# Fitting a minibinder to a chemotaxis protein

Our starting design is an 87-residue minibinder set against a chemotaxis protein from Oceanospirillaceae. Its second helix lies along one stretch of the target, while its first helix, a strand and several loops cover neighbouring ground. Every structure and binding outcome here is a computer prediction, not a measurement.

The target: MAEQTNQVACLRIPKDPNNLLLPNVSVAEVIPYKAPLKDSGPEWFKGFFTWRNTKVPVVSMELVNGEAELDVNERTRLAVINRLSDSAKFEFFAVLIKDLPTLVRVHEEDLKPEDGTTQASELSLAQLEQQVVVIPDLEKLEIMVNELA

The starting binder: VEFFDLDDYDSLAELYDSIREYFPDFDPSSEAFEIYFEEDGVYVARADEDEEEAERLLERLRARRGEYRERFYRLLRRARRRRRRRR

This is the structural model for those sequences.
């Protein structure tokens, strides 16, 4: 019953040039790459796959940012993101990621602000343990994938 | 339903290895298993054996996701405010 409100369990997701940081509860699951099926749409939308009996759109954060797309290989994963808003058109969306995340408990004192420009898929920058991390803009990504419904 | 403490692992690779020691047929892409990332750790349910327990867990997860997500963003905002006060 004494909860530590100054800390959060997180996933640190490998990405170049800086890793992503997300709270565990934003992620439904991290699964091996499944090739999505795409008929049409913007370059950052990689297609849909079926997971838990529902249609899941796949997003490349790199392509949202105007960066080079990840090479798909045996380490490639999909981070399946839980619906954030009641207005979301999909129960989940997935982010293409290059490798398995690490598990980290983030304490308030471990976080420091980081100056710099965020890219189109990015909410903010921070320092975690003297390393720059990116906080993805999950709300923006959810809004973007809603246009695919 | 089995629980795997977040503090025992540095990576999902380590976690998956531990899950496979308990469930040798574990496959994160299989519908036979469901994984739930929580504040205290990771829960793994075998869909055909743990249905009622998994459903109760899912209700708990849904009820608290917003709280833990908001806590994360609150920590970020507090860090930014502390920087300004220090300068």
């Amino acid at each position: 019953m004494a909860e530590q409100t100054n800390q959060v369990a997180c996933l640190r997701i490998p990405k170049d040039p800086n890793n992503l940081l997300l709270p565990n509860v934003s992620v439904a699951e991290v699964i091996p790459y499944k090739a999505p099926l795409k008929d049409s749409g913007p370059e950052w939308f990689k297609g849909f796959f079926t997971w838990r009996n529902t249609k899941v759109p796949v997003v490349s954060m790199e392509l949202v940012n105007g960066e080079a797309e990840l090479d798909v290989n045996e380490r490639t994963r999909l981070a399946v993101i839980n619906r954030l808003s009641d207005s979301a058109k999909f129960e989940f969306f997935a982010v293409l990621i290059k490798d398995l995340p690490t598990l980290v408990r983030v304490h308030e004192e471990d976080l420091k602000p980081e100056d710099g420009t965020t890219q189109a898929s990015e909410l903010s920058l921070a320092q975690l343990e003297q390393q720059v991390v990116v906080i993805p803009d999950l709300e923006k990504l959810e809004i973007m994938v809603n246009e695919l419904a | 339903v089995e629980f795997f403490d977040l503090d025992d692992y540095d990576s999902l690779a380590e976690l998956y290895d531990s899950i496979r020691e308990y469930f040798p047929d574990f496959d994160p892409s299989s519908e036979a298993f469901e994984i739930y990332f929580e504040e205290d750790g990771v829960y793994v349910a075998r869909a055909d054996e743990d249905e009622e327990e998994a459903e109760r867990l899912l209700e708990r997860l849904r009820a608290r996701r917003g709280e833990y997500r908001e806590r994360f963003y609150r920590l970020l905002r507090r860090a930014r405010r502390r920087r300004r006060r220090r300068r």

Each candidate edits the best design so far and is compared with it.

## 1. Positions 31, 34, 38 and 73

We begin with isoleucine in place of Glu31, alanine in place of Glu34, arginine in place of Glu38 and phenylalanine in place of Tyr73. Glu31 and Glu34 graze target Arg52, Glu38's backbone hydrogen-bonds to target Asn24, and Tyr73 touches target Leu123.

This binder should bind far less avidly than the starting design. No reliable pose emerges, and we cannot single out an edit.

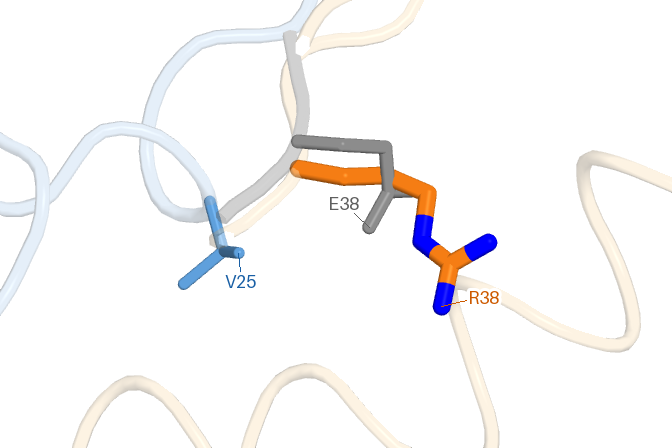
Arginine in place of Glu38 near target Val25, with old side chains gray, new ones orange and target residues blue throughout the close-ups. These views use one predicted model apiece and draw its polar contacts as dashes; the description keeps to bonds found in a majority of the models.

## 2. Position 39

Next comes asparagine in place of Glu39, a loop residue that touches the target's Val8 and Ala9, hydrogen-bonds to Ala9's backbone and forms a salt bridge with its Arg105.

On this prediction, binding becomes stronger, and we carry the edit forward. Asn39 keeps the Ala9 bond and trades the salt bridge for a backbone hydrogen bond to Arg105. A short polar side chain may fit this spot better.

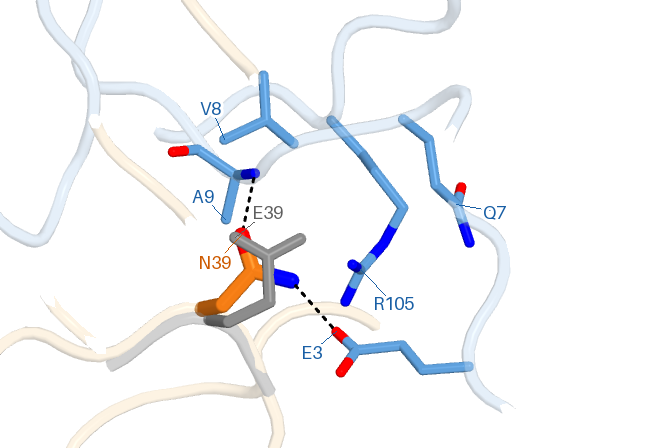
Asparagine in place of Glu39, with target Val8, Ala9 and Arg105.

## 3. Position 68

Now take arginine in place of Tyr68, which rests against target Val25 from the second helix.

The arginine form is predicted to grip much less tightly. It still reaches Val25, though the binder loses a backbone bond to target Pro101. A flexible, charged chain probably covers valine less well than a ring does.

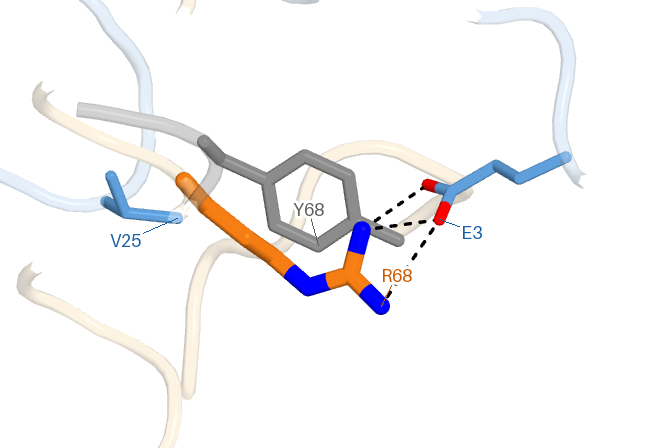
Arginine in place of Tyr68, with target Glu3 and Val25.

## 4. Position 71

Here we have histidine in place of Arg71, which hydrogen-bonds to the target backbone at Gln4 and Gln7 and touches its Thr5.

Against the target, this makes for a worse predicted binder. His71 touches only target Val8, presumably lacking arginine's reach to those backbone oxygens.

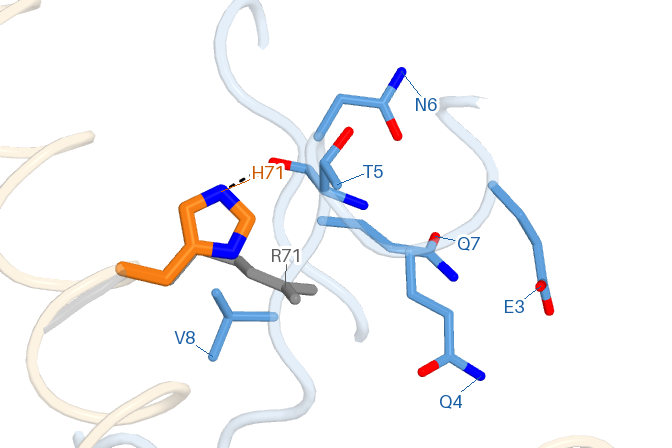
Histidine in place of Arg71, with target residues Glu3 through Val8.

## 5. Position 37

Consider tyrosine in place of Phe37, a strand residue lying against the target's Asn24, Ala28 and Glu29.

The direction for predicted binding is sharply downward. Tyr37 keeps those neighbours and adds target Val27, so its contacts don't explain the drop. Perhaps the site accommodates a hydroxyl poorly.

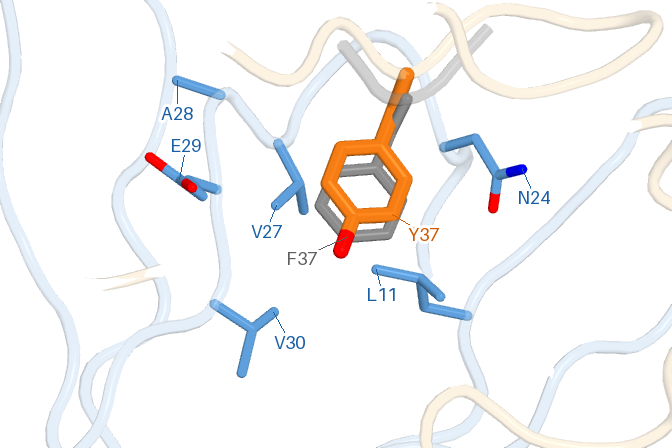
Tyrosine in place of Phe37, with target Asn24 and Val27 through Val30.

## 6. Positions 37, 74, 75 and 79

This candidate has threonine in place of Phe37, serine in place of Arg74, tyrosine in place of Leu75 and leucine in place of Ala79. Phe37 sits as before. On the target, Arg74 bonds to Thr5's backbone, Leu75 touches Asn6, Gln7 and Glu108, and Ala79 meets Leu111.

The result is a far looser binder in the model. Tyr75 and Leu79 reach more of the target, but Ser74 loses its hold and Thr37 leaves target Ala28 and Glu29. Those losses may outweigh the gains, though no edit is isolated.

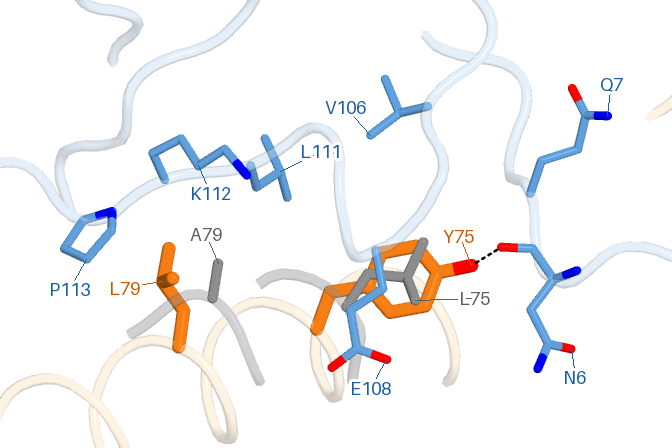
Tyrosine in place of Leu75 and leucine in place of Ala79, with target Asn6, Glu108, Leu111 and Pro113.

## 7. Position 37

What about valine in place of Phe37, the ring beside target Asn24, Ala28 and Glu29?

The binder with valine should bind far less avidly. Val37 retains only Asn24. Taken with tyrosine, this suggests the site needs both phenylalanine's size and its nonpolar edge.

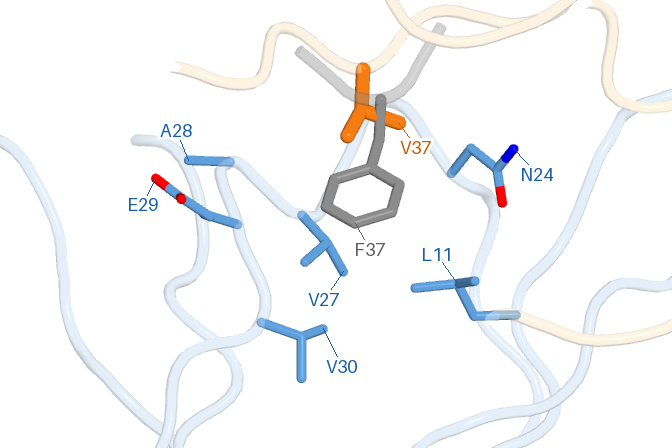
Valine in place of Phe37, with target Asn24, Ala28 and Glu29.

## 8. Position 72

We turn to glycine in place of Phe72, which nestles among the target's Val8, Cys10, Leu21, Pro23 and Ile135.

On this prediction, binding becomes much weaker, and the model cannot place the binder with confidence. Glycine likely leaves this hydrophobic pocket empty, and may loosen the helix too.

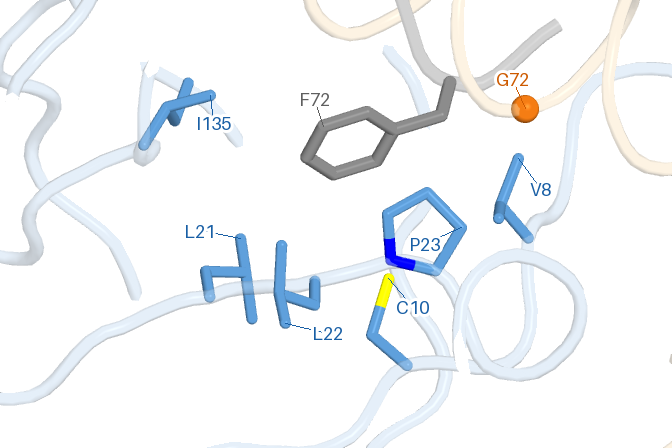
Glycine in place of Phe72, with target Val8, Cys10, Leu21, Pro23 and Ile135.

## 9. Positions 9, 10, 74 and 80

Here are phenylalanine in place of Tyr9, glutamate in place of Asp10, isoleucine in place of Arg74 and isoleucine in place of Arg80. Tyr9 and Asp10 brush target Leu103, while the arginines bond to the target backbone at Thr5 and Leu125, respectively.

This form is predicted to grip far less tightly, with no trustworthy pose. Isoleucine's side chain cannot make those hydrogen bonds, but any of the edits could be responsible.

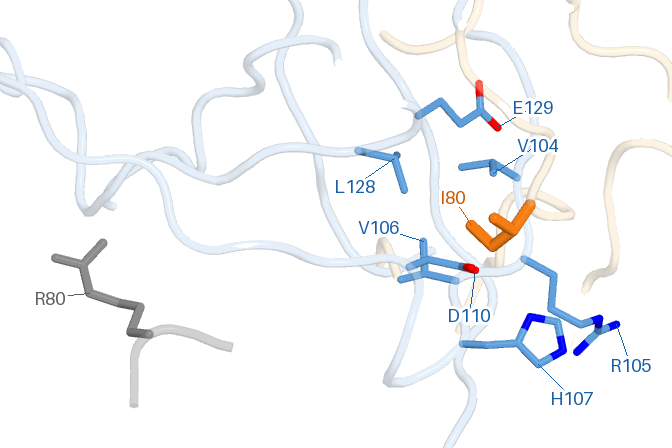
Isoleucine in place of Arg80, overlaid on the earlier design's pose near target Val104 through His107.

## 10. Position 72

Now consider histidine in place of Phe72, the ring in the target's pocket around Leu21 and Ile135.

Against the target, histidine makes for a far worse predicted binder, again without a dependable pose. Together with glycine, this suggests the pocket needs bulk that is also nonpolar.

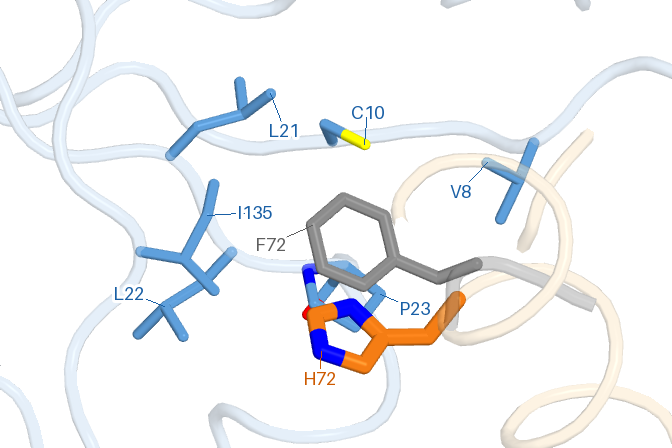
Histidine in place of Phe72, overlaid on the earlier design's pose with target Val8, Leu21, Pro23 and Ile135.

## 11. Position 39

Next is methionine in place of Asn39, which hydrogen-bonds with target Ala9 and Arg105.

Predicted binding heads downward. Met39 loses both bonds and touches target Glu3 instead. As with glutamate, a longer chain seems to fit less well, and this one also lacks a polar tip.

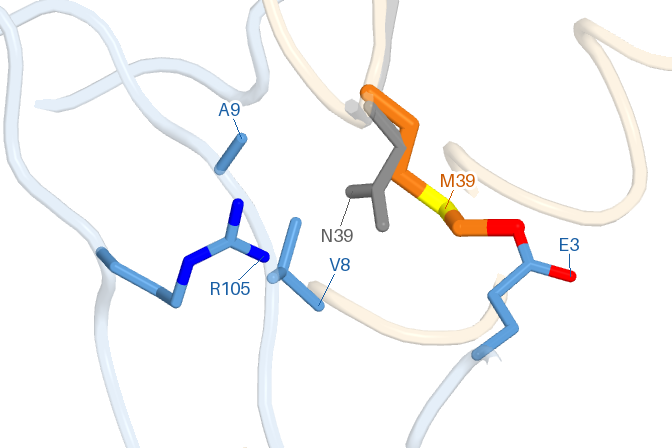
Methionine in place of Asn39, with target Glu3, Ala9 and Arg105.

## 12. Position 35

Take histidine in place of Ile35, a strand residue leaning on target Glu29.

This yields a looser binder in the model. His35 keeps the contact and adds a hydrogen bond to Glu29, while binder Glu31 loses its bond to target Arg52. The contacts offer no clear explanation.

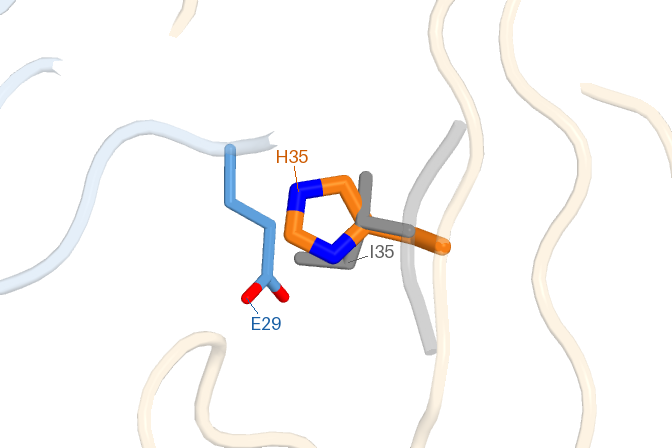
Histidine in place of Ile35, with target Glu29.

## 13. Position 35

Now it is threonine in place of Ile35, again beside target Glu29.

This binder should bind about as avidly as the best design so far, so isoleucine stays. Thr35 hydrogen-bonds to Glu29 and, through the backbone, to target Arg52. Isoleucine and threonine are both beta-branched, which may suit this strand better than histidine's ring.

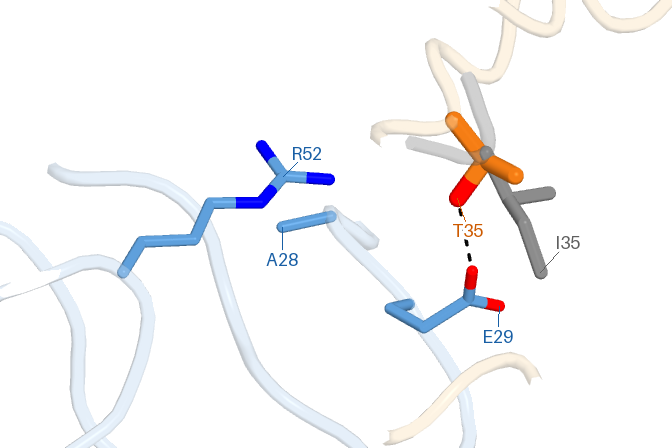
Threonine in place of Ile35, with target Ala28, Glu29 and Arg52.

## 14. Position 79

We move to aspartate in place of Ala79, which meets target Leu111.

On this prediction, binding becomes much weaker. Asp79 finds no lasting partner on the target. A charge is probably unwelcome beside leucine, and aspartate also favors helices less than alanine does.

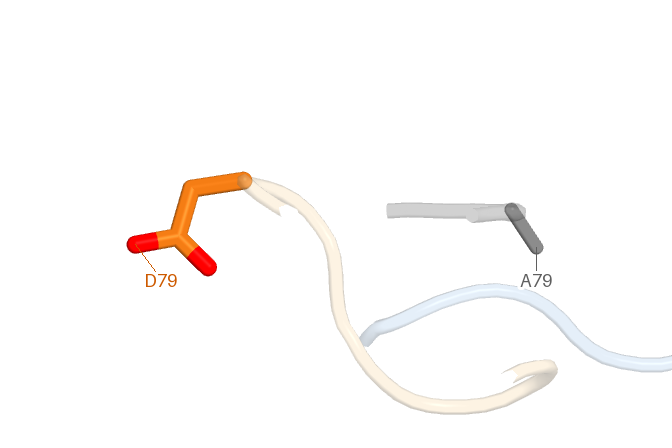
Aspartate in place of Ala79, with the old binder overlaid on the new pose and no target residue near enough to draw.

## 15. Position 6

Consider phenylalanine in place of Leu6, a loop residue touching target Ala9 and Leu103.

The phenylalanine form is predicted to grip more tightly, and becomes the best design so far. Phe6 keeps both neighbours and also reaches the target's Cys10, Asn24, Val104 and Arg105. The larger ring apparently fills space that leucine leaves open.

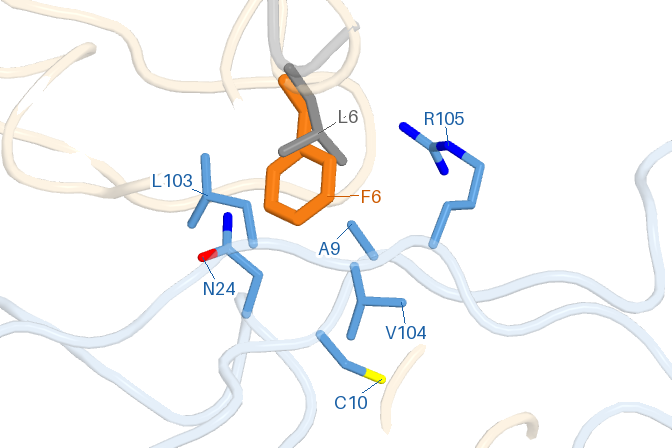
Phenylalanine in place of Leu6, with target Ala9, Cys10, Asn24 and Leu103 through Arg105.

## 16. Positions 23, 29, 38 and 80

This candidate has tyrosine in place of Phe23, glycine in place of Ser29, aspartate in place of Glu38 and phenylalanine in place of Arg80. Phe23 has no persistent target contact, Ser29 skims the target's Glu29, Ile31 and Pro32, Glu38's backbone bonds to target Asn24, and Arg80 now just grazes target Ser124.

Against the target, these make for a better predicted binder, and all are carried forward. Gly29 gains a backbone hydrogen bond to target Glu29, and Phe80 settles against target Pro113. Asp38 keeps the Asn24 bond, and Tyr23 stays off the interface. Glycine's flexibility and the ring against proline may both help, but we cannot divide the credit.

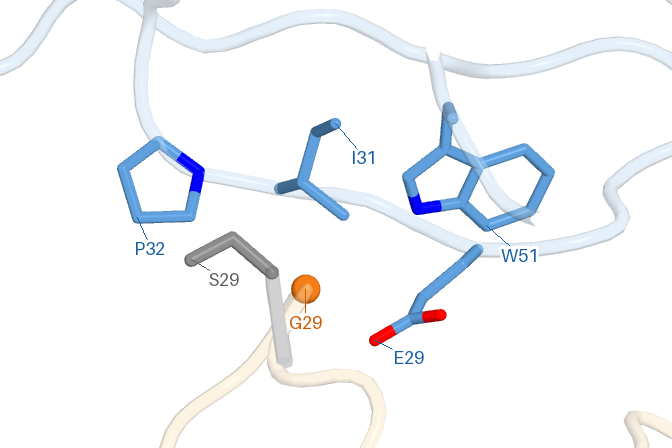
Glycine in place of Ser29, with target Glu29, Ile31, Pro32 and Trp51.

## 17. Positions 13, 71, 73 and 76

Here we have leucine in place of Ala13, glutamate in place of Arg71, phenylalanine in place of Tyr73 and arginine in place of Leu76. On the target, Ala13 brushes Leu100, Arg71 bonds to the backbone of Gln4 and Gln7, Tyr73 touches Leu123, and Leu76 touches Ile135.

The model makes this a looser binder. Leu13 sits against Leu100, but Glu71 loses the backbone bonds, Phe73 leaves Leu123 and Arg76 leaves Ile135. The lost bonds echo histidine at 71, though any of these changes could contribute.

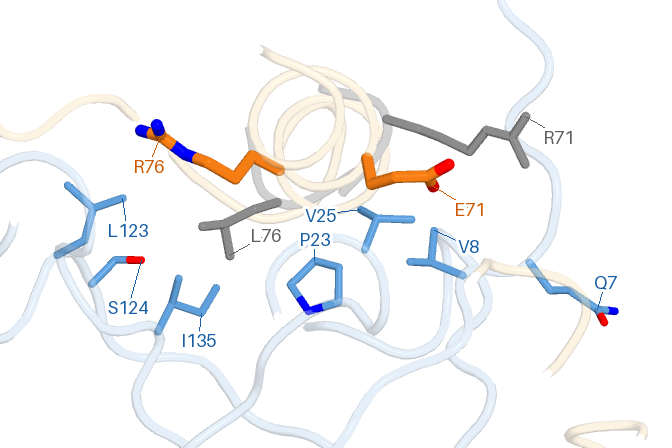
Glutamate in place of Arg71 and arginine in place of Leu76, with target Val8, Pro23, Val25, Leu123 and Ile135.

## What this target wants

The best design overall is candidate 16, carrying Phe6, Tyr23, Gly29, Asp38, Asn39 and Phe80. Its modelled interface is confident, and it is predicted to bind far better than the start.

Its sequence: VEFFDFDDYDSLAELYDSIREYYPDFDPGSEAFEIYFDNDGVYVARADEDEEEAERLLERLRARRGEYRERFYRLLRRAFRRRRRRR

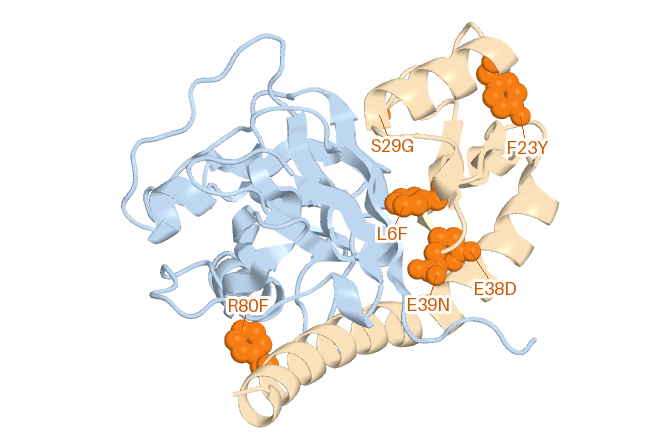
The final complex, with the target pale blue, the binder pale orange and side chains that differ from the start as orange spheres.

The predictions favor aromatic rings at key binder positions: Phe72 in the target's hydrophobic pocket, Phe37 by its Asn24, Phe6 over its Ala9 and Leu103, and Tyr68 against its Val25.

Around these, they favor a short hydrogen-bonding asparagine at 39, a long arginine at 71 to reach the target backbone, a beta-branched residue at 35 and an uncharged alanine at 79. Gly29 and Phe80 are supported only as part of a group.

They disfavor shrinking the rings at 37 and 72 or making them more polar, and placing charge against the target's Val25 or Leu111. As tyrosine at 37 and histidine at 35 show, an extra contact need not improve predicted binding.